# Replacements in a designed minibinder against an acriflavin resistance protein

## The surface and the starting design

The surface covered by the binder is largely greasy. Target helices supply most of it, and a strand and several loops add polar and charged groups along its border. The target is an acriflavin resistance protein from Myxococcota, possibly shown here as a single domain. The binder is an 83-residue minibinder.

Target sequence: MWNLLGLRVGVPIDALRWLLERVAKSGKVKDPVLTEVPPGIRITATVDLMKTPVRASAVVYIDRMVLTPAQLRIETRLEEIWMEVQGEVQSPVAALIKSGALDLSKPGNLAKYMPLPPTVVEARENRIVVDLMKDPKIADNPMVQRILPLVTPVVTAYGLETDDDHLEVMFRPLPEGLRPAASAIRRHLVRPGIQRIRALLPG

Starting binder sequence: DVRRDRRDRRNRRVARLFRRAAAELRRDRGGSGDSREEIQFLIFFLRIYIEYLRKNDPDDPSARAIIRRAERLLPEAERLLRA

Predicted starting complex, target first:
């Protein structure tokens, strides 16, 4: 359903729930729950931390999203974080959670105590910024490298918000104007045509 | 002070639990991937605990003694992670 802004595409949030249930079956995350907290989403799940089952929850907001051929940057803000020890477990993790020693209002400050994957480019306060193009599996994917230079000068995704049981993906047309879009179309339509001609010649 | 006594008992209990967890990981180092992940979490939570004590009880001799014991445990945990 298009709204008055005209550039929103909704994905039913139940599709995300289905995906999380499949991931949970294969991993160490149990009983995942997605709850809409517009414009964000609450993710709740049970994880095992040093043999301590912990029910953890956070609301994730996407403050900014940048999609170009060179970066897929997602600036997130985590709020309303809680952790609850499940059962009667005698562990150091359980004691720390119950004591309040973990400052859950600033989860990015906790990240400095862990080795972070290269995709995490900033972690501070309640802010975590990722760039998925720092993962070679995404950056070097032939479909990503073929499609993004053609599409992103014409239309790109700039935001994610929840609304009315949907995850709304927000798109911006002509993010750099008409000239870069026209130039990108010319370059990428001409190049594939040349390569098809080359493929026909040596054989 | 009743509040100080409760914090001291809690801190000593937490320290004992960390030492027990580290000892169990030493006995279980048979090379499973789960053991390595658990050592990483041990290091992570131990560093948070040390910082918590420094921030909240910086001049308490009991807290300083616990910090020194925890700081000795960190190199052992890091060696286990690399082994």
């Amino acid at each position: 359903m298009w709204n008055l802004l005209g550039l929103r595409v909704g994905v039913p949030i139940d599709a995300l729930r289905w995906l999380l249930e499949r991931v949970a079956k294969s991993g160490k995350v149990k009983d995942p729950v997605l709850t809409e907290v517009p414009p964000g989403i609450r993710i709740t799940a049970t994880v095992d931390l040093m043999k301590t089952p912990v029910r953890a929850s956070a609301v994730v907001y996407i403050d900014r999203m940048v999609l170009t051929p060179a970066q897929l940057r997602i600036e997130t803000r985590l709020e309303e974080i809680w952790m609850e020890v499940q059962g009667e477990v005698q562990s150091p993790v359980a004691a720390l959670i119950k004591s309040g020693a973990l400052d859950l209002s600033k989860p990015g400050n906790l990240a400095k105590y862990m080795p972070l994957p290269p995709t995490v480019v900033e972690a501070r306060e309640n802010r975590i910024v990722v760039d998925l193009m720092k993962d070679p599996k995404i950056a070097d994917n032939p479909m990503v490298q073929r499609i993004l230079p053609l599409v992103t000068p014409v239309v790109t995704a700039y935001g994610l918000e929840t609304d009315d049981d949907h995850l709304e993906v927000m798109f911006r047309p002509l993010p750099e104007g008409l000239r870069p879009a026209a130039s990108a179309i010319r370059r990428h339509l001409v190049r594939p045509g040349i390569q098809r001609i080359r493929a026909l010649l040596p054989g | 002070d009743v509040r100080r006594d409760r914090r001291d008992r809690r801190n000593r209990r937490v320290a004992r639990l960390f030492r027990r967890a580290a000892a169990e990981l030493r006995r279980d180092r048979g090379g499973s991937g789960d053991s390595r992940e658990e050592i990483q979490f041990l290091i992570f939570f131990l560093r948070i605990y040390i910082e918590y004590l420094r921030k909240n009880d910086p001049d308490d001799p009991s807290a300083r003694a616990i910090i020194r014991r925890a700081e000795r445990l960190l190199p052992e945990a890091e060696r286990l992670l690399r082994a």

Two binder helices made the contacts. On helix 2, Phe45 sat among the target's Leu49, Val93, Leu96 and Leu102, while Phe44 and Ile48 lay against its Leu110 and Tyr113. On helix 1, Val14, Leu17, Phe18 and Ala21 covered the target stretch from Ser91 to Leu96. Charged binder residues lined the border, where the target offers Lys28, Asp48 and Lys51.

Structures and outcomes alike were computed; the binding effects may be plausible, but none has been measured. Each trial was compared with the reference, meaning the best design up to that point.

## Trial 1: glutamate 37 to lysine, tyrosine 49 to phenylalanine

In the starting design, binder Glu37 formed a salt bridge with the target's Lys28, and binder Tyr49 packed against the target's Leu96. Both are on helix 2. With the two replacements together, predicted binding was much stronger, and this design became the reference. Lys37 now sat near Lys28, a like charge, so the contacts at 37 do not explain the gain. Phe49 kept its place on Leu96; losing a polar hydroxyl beside a greasy residue may have helped.

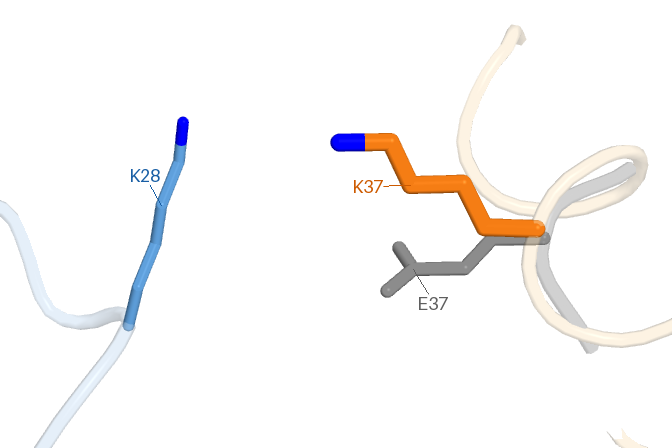
Close-up of glutamate 37 to lysine, with the old side chain in gray, the new one in orange and the target's Lys28 in blue. Here and below, any dashes link polar atoms that lie close in one sampled model; a bond that most other predictions lack is treated as absent in the text.

## Trial 2: leucine 17 to glutamate, leucine 42 to serine

Binder Leu17, on helix 1, rested on the target's Ser91 and Pro92. Binder Leu42, on helix 2, covered the target's Met50. Predicted affinity was much lower with both replaced, and the reference stayed. The model no longer placed the binder reliably, so no new contacts can be read. Serine is probably too short and polar to cover Met50 as leucine did, though the pair leaves the share of Glu17 open.

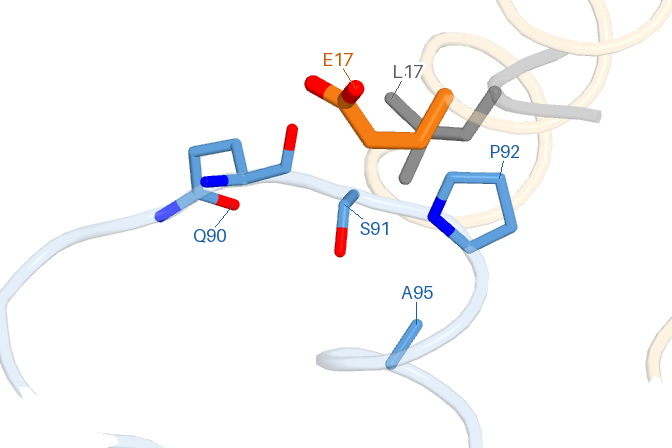
Close-up of leucine 17 to glutamate, with the target's Gln90, Ser91, Pro92 and Ala95.

## Trial 3: leucine 17 to isoleucine, aspartate 28 to glutamate

Leu17 still lay on the target's Ser91 and Pro92. Binder Asp28, in the loop between the helices, made only marginal contact with the target's Lys51. These were conservative replacements, one greasy residue for another and one acid for another. Even so, predicted binding was much weaker, and the reference was kept. The binder's position became uncertain, and the earlier contacts do not explain so large a loss.

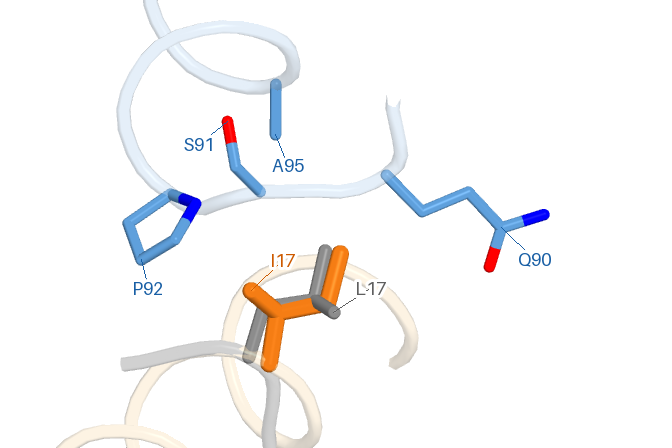
Close-up of leucine 17 to isoleucine, with the target's Gln90, Ser91, Pro92 and Ala95.

## Trial 4: arginine 10 to tyrosine, phenylalanine 45 to tyrosine

Binder Arg10, near the start of helix 1, packed on the target's Ser99. Phe45 filled the greasy pocket formed by the target's Leu49, Val93, Leu96 and Leu102. The model predicted much lower affinity for this pair, which was not carried forward, and it gave no dependable placement. One likely cause is the hydroxyl that Tyr45 would bring into a pocket with little to offer a polar group. The effect of Tyr10 was not separated.

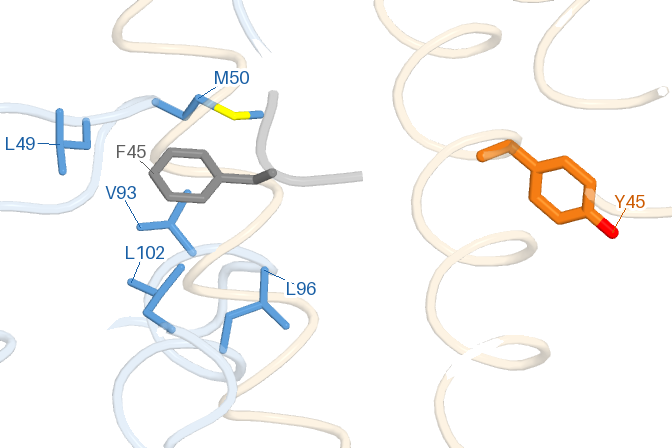
Close-up of phenylalanine 45 to tyrosine, the variant laid onto the earlier design's pose, with the target's Leu49, Met50, Val93, Leu96 and Leu102.

## Trial 5: arginine 20 to phenylalanine, phenylalanine 49 to glutamine

Binder Arg20, on helix 1, only grazed the target's Gln90, whereas Phe49 packed on the target's Leu96. Here too predicted binding was much weaker, leaving the reference unchanged. No reliable arrangement emerged. Glutamine is polar and lacks an aromatic ring, so it probably suited Leu96 poorly, but Phe20 may have contributed.

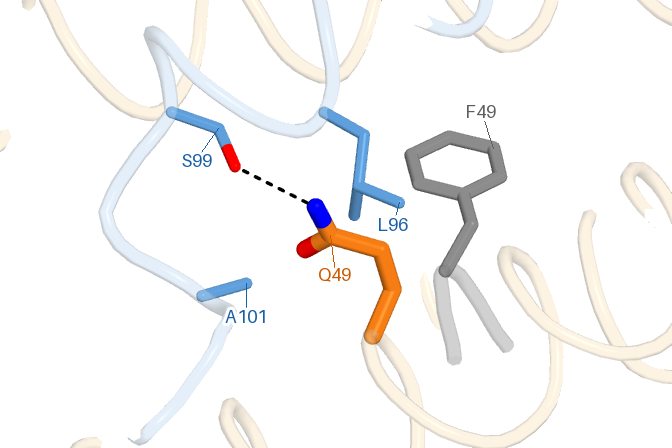
Close-up of phenylalanine 49 to glutamine, with the target's Leu96, Ser99 and Ala101.

## Trial 6: arginine 13 to asparagine, arginine 47 to phenylalanine

Binder Arg13 had slight contact with the target's Gln90. Binder Arg47, on helix 2, lay against the target's Tyr113. An aromatic ring at 47 might seem a natural partner for that tyrosine, yet predicted affinity was much lower and the reference stood. The binder could not be placed with confidence. Losing two positive charges at once may have mattered, although neither arginine was tested alone.

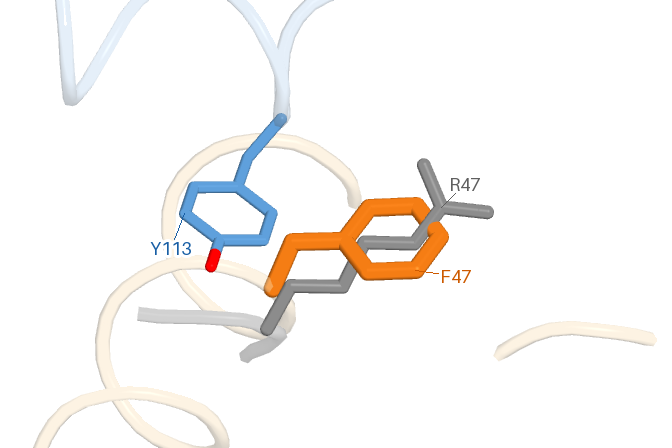
Close-up of arginine 47 to phenylalanine, with the target's Tyr113.

## Trial 7: glutamate 38 to tyrosine, phenylalanine 41 to glutamate

In the reference, binder Glu38 sat close to the target's Asp48, two negative charges side by side. Phe41, one turn further along helix 2, packed on the target's Leu49, Met50 and Met114. This pair gave stronger predicted binding, a plain gain, and became the new reference. Tyr38 covered the target's Met50 and Lys51. Glu41 kept contact with Leu49 and its side chain hydrogen-bonded to the backbone of Met50, though it now lay near Asp48 itself. Lys37 turned from Lys28 to Asp48, forming a salt bridge and a backbone hydrogen bond there. That new charge pairing probably contributed to the gain.

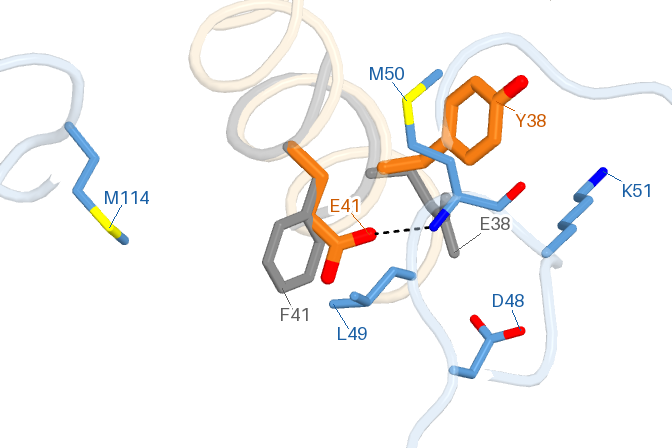
Close-up of phenylalanine 41 to glutamate and glutamate 38 to tyrosine, with the target's Asp48, Leu49, Met50, Lys51 and Met114.

## Trial 8: glutamate 41 to arginine, arginine 47 to glutamate

Glu41 touched the target's Leu49 and Met50 but sat near the like-charged Asp48. Arg47 packed on the target's Tyr113 and hydrogen-bonded to its backbone. Predicted binding became much weaker, so both replacements were dropped. The model lost a dependable pose. An arginine at 41 should have complemented Asp48, so charge there does not account for the result; losing Arg47 is a possible cause.

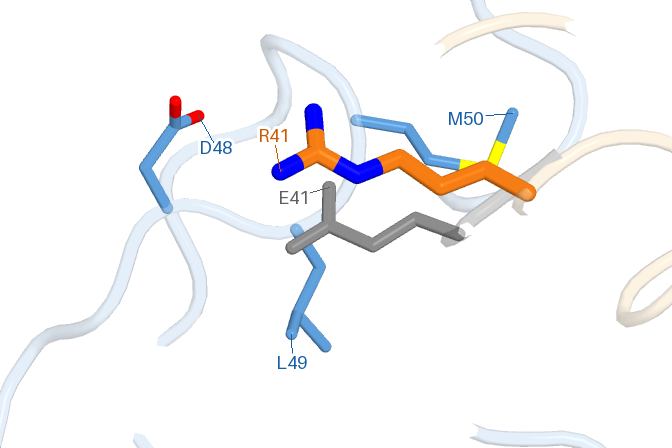
Close-up of glutamate 41 to arginine, with the target's Asp48, Leu49 and Met50.

## Trial 9: leucine 17 to threonine, leucine 42 to methionine

Leu17 packed on the target's Ser91 and Pro92, and Leu42 on its Met50. Predicted affinity was essentially unchanged, and the reference was retained. Thr17 and Met42 kept the same partners, while binder Ala21 gained contact with the target's Pro92. Methionine is greasy and similar in size to leucine, which fits its easy acceptance beside Met50.

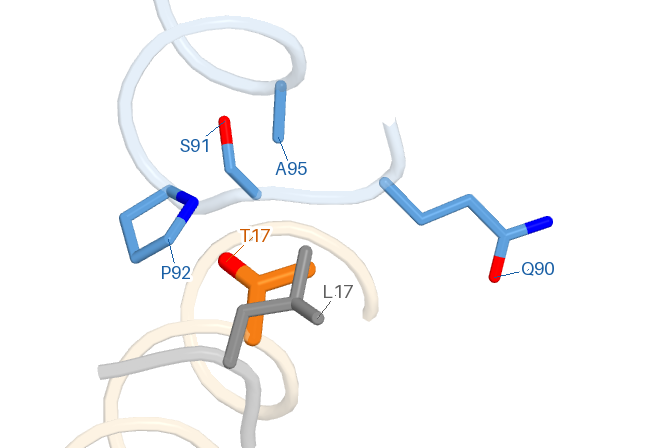
Close-up of leucine 17 to threonine, with the target's Gln90, Ser91, Pro92 and Ala95.

## Trial 10: phenylalanine 49 to leucine, glutamate 51 to leucine

Phe49 lay on the target's Leu96, and binder Glu51, near the end of helix 2, on the target's Tyr113. With leucine at both positions, predicted binding was much weaker; the reference held. No trustworthy placement was found. Leucine at 49 remained greasy but gave up the aromatic ring, a possible reason for the loss. The loss of charge at 51 is another.

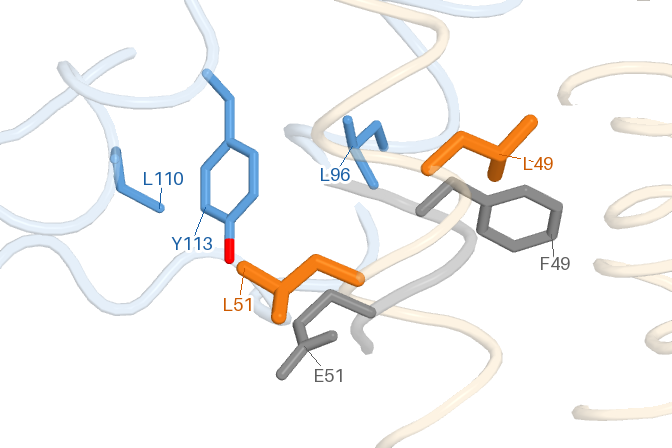
Close-up of glutamate 51 to leucine and phenylalanine 49 to leucine, with the target's Leu96, Leu110 and Tyr113.

## Trial 11: leucine 17 to threonine, phenylalanine 49 to alanine

Threonine returned at 17, where leucine touched the target's Ser91 and Pro92, this time alongside alanine in place of the Phe49 that covered Leu96. The result was much lower predicted affinity, and neither replacement was kept. The binder again had no settled position. Since Thr17 had been tolerated beside Met42, suspicion falls on Ala49, which is too small to cover Leu96 as phenylalanine did.

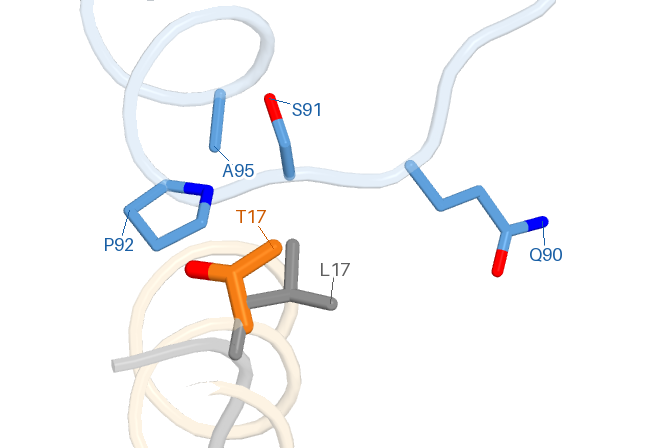
Close-up of leucine 17 to threonine, with the target's Gln90, Ser91, Pro92 and Ala95.

## Trial 12: glutamate 41 to phenylalanine, tyrosine 52 to methionine

Glu41 contacted the target's Leu49 and Met50 near Asp48, and binder Tyr52 packed on the target's Ala101. The first replacement restored the original residue at 41, now beside Tyr38. Predicted binding was much weaker, and the reference remained. No reliable contacts could be read. Phe41 had been accepted in earlier references, so the loss may lie with Met52, which lacks an aromatic ring, or with the changed surroundings of 41.

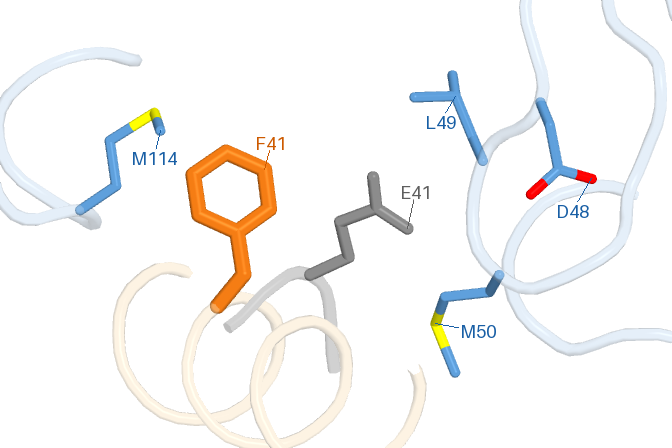
Close-up of glutamate 41 to phenylalanine, the variant laid onto the earlier design's pose, with the target's Asp48, Leu49, Met50 and Met114.

## Trial 13: leucine 42 to threonine, phenylalanine 45 to tryptophan

Leu42 covered the target's Met50, and Phe45 was surrounded by the target's Leu49, Met50, Val93, Leu96 and Leu102. Predicted affinity was lower, plainly but not drastically, and the reference was kept. Thr42 stayed on Met50. Trp45 kept most of its partners but lost Leu96. Elsewhere, Lys37 lost its hydrogen bond to the backbone of Asp48, and binder Ile48 its contact with Leu102. The larger tryptophan probably fitted the pocket less well.

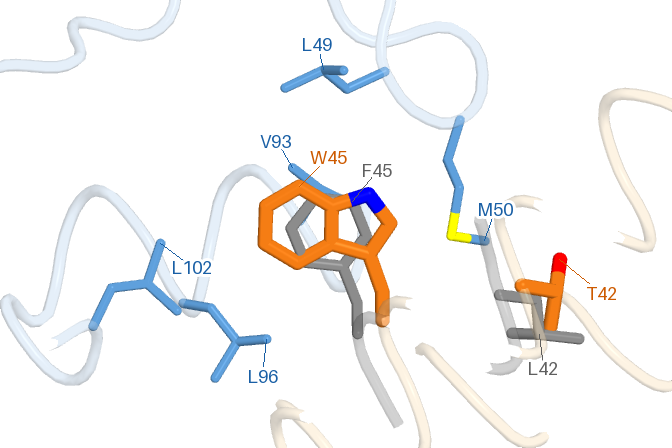
Close-up of phenylalanine 45 to tryptophan and leucine 42 to threonine, with the target's Leu49, Met50, Val93, Leu96 and Leu102.

## Trial 14: phenylalanine 18 to leucine, lysine 37 to methionine

Binder Phe18, on helix 1, packed on the target's Pro92 and Leu96. Lys37 held the target's Asp48 through a salt bridge and a backbone hydrogen bond. Predicted binding was much weaker without them, and the reference stayed. The binder shifted: Leu18 had no lasting target contact, Val14 left Ala95 and Leu96, and Met37 moved onto Met50 and Lys51. Methionine carries no charge to pair with Asp48, a likely part of the loss.

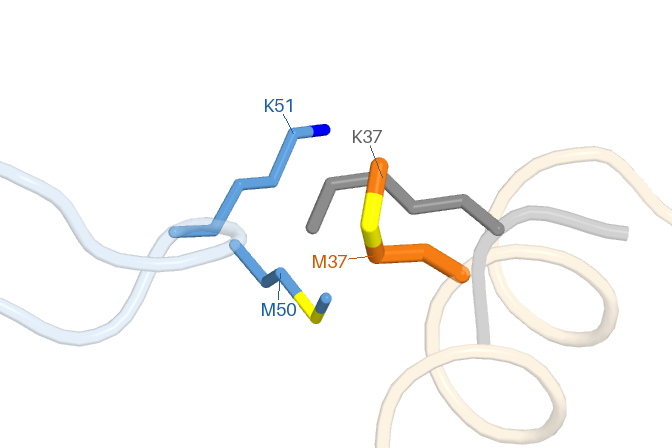
Close-up of lysine 37 to methionine, the old binder laid onto the new pose, with the target's Met50 and Lys51.

## Trial 15: leucine 17 to glutamate, proline 75 to alanine

Leu17 packed on the target's Ser91 and Pro92. Binder Pro75, on helix 3, had no lasting contact with the target. Together, the replacements gave higher predicted affinity, and the design became the reference. Glu17 still lay on Ser91 and Pro92, Ala21 regained contact with Pro92, and Ala75 remained away from the target. These small changes do not clearly explain the gain, nor show which replacement produced it.

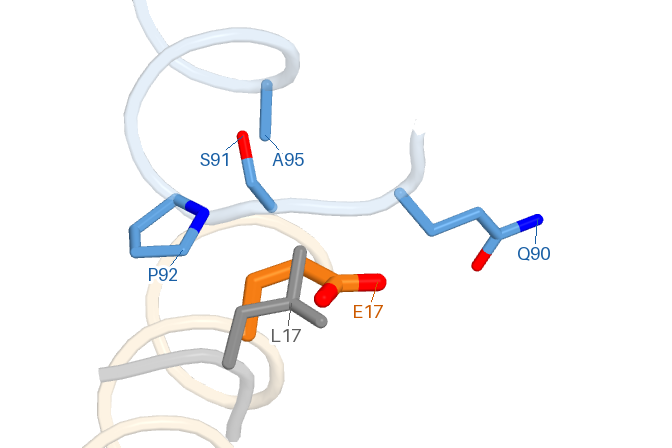
Close-up of leucine 17 to glutamate, with the target's Gln90, Ser91, Pro92 and Ala95.

## The best design

The design from trial 15 was the overall best, with much stronger predicted binding than the start. It carried Glu17, Lys37, Tyr38, Glu41, Phe49 and Ala75.

Final binder sequence: DVRRDRRDRRNRRVAREFRRAAAELRRDRGGSGDSRKYIQELIFFLRIFIEYLRKNDPDDPSARAIIRRAERLLAEAERLLRA

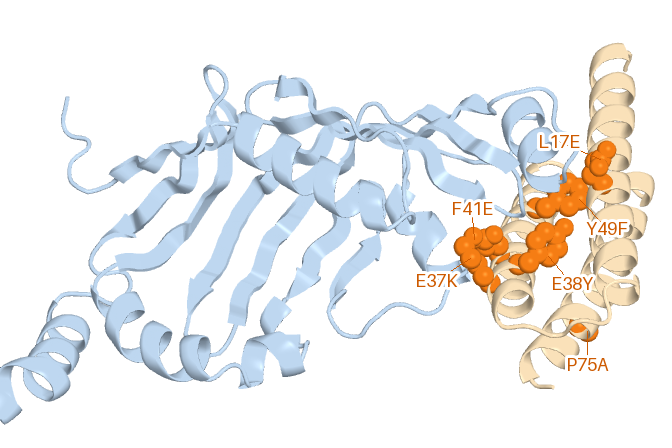
The whole final complex, with the target in pale blue, the binder in pale orange, and the side chains that differ from the start as orange spheres.

## What this target wants from a binder

The predictions favored an aromatic, greasy core on helix 2. Phe45 filled the pocket between the target's Leu49, Met50, Val93, Leu96 and Leu102; tyrosine and tryptophan there both came with losses. Phe49 covered Leu96, and designs with glutamine, leucine or alanine in its place all fared much worse. Each of these replacements had a partner, so the pattern is suggestive rather than proven. Phe44 and Ile48, never varied, completed this core against Leu110 and Tyr113.

Around the core, the predictions favored charges matched to the target. Lys37 paired with Asp48 in the final model, and Arg47 held Tyr113; designs that lost either were much weaker, again with other replacements present. Position 41 resisted a simple charge rule: glutamate was kept despite lying near Asp48, and the arginine variant failed alongside a change at 47. Beside it, Tyr38 covered Met50 and Lys51.

At position 42, a greasy side chain of leucine's size looked safest against Met50, since methionine was accepted while serine and threonine appeared in weaker designs. Phe18 seemed worth keeping on Pro92 and Leu96. Position 17 was more permissive at Ser91 and Pro92, but its outcome depended on the accompanying change: glutamate appeared in both a much weaker design and the best one. What the predictions most advise against is shrinking the aromatic residues of the core or making them polar, and giving up the positive charges at 37 and 47.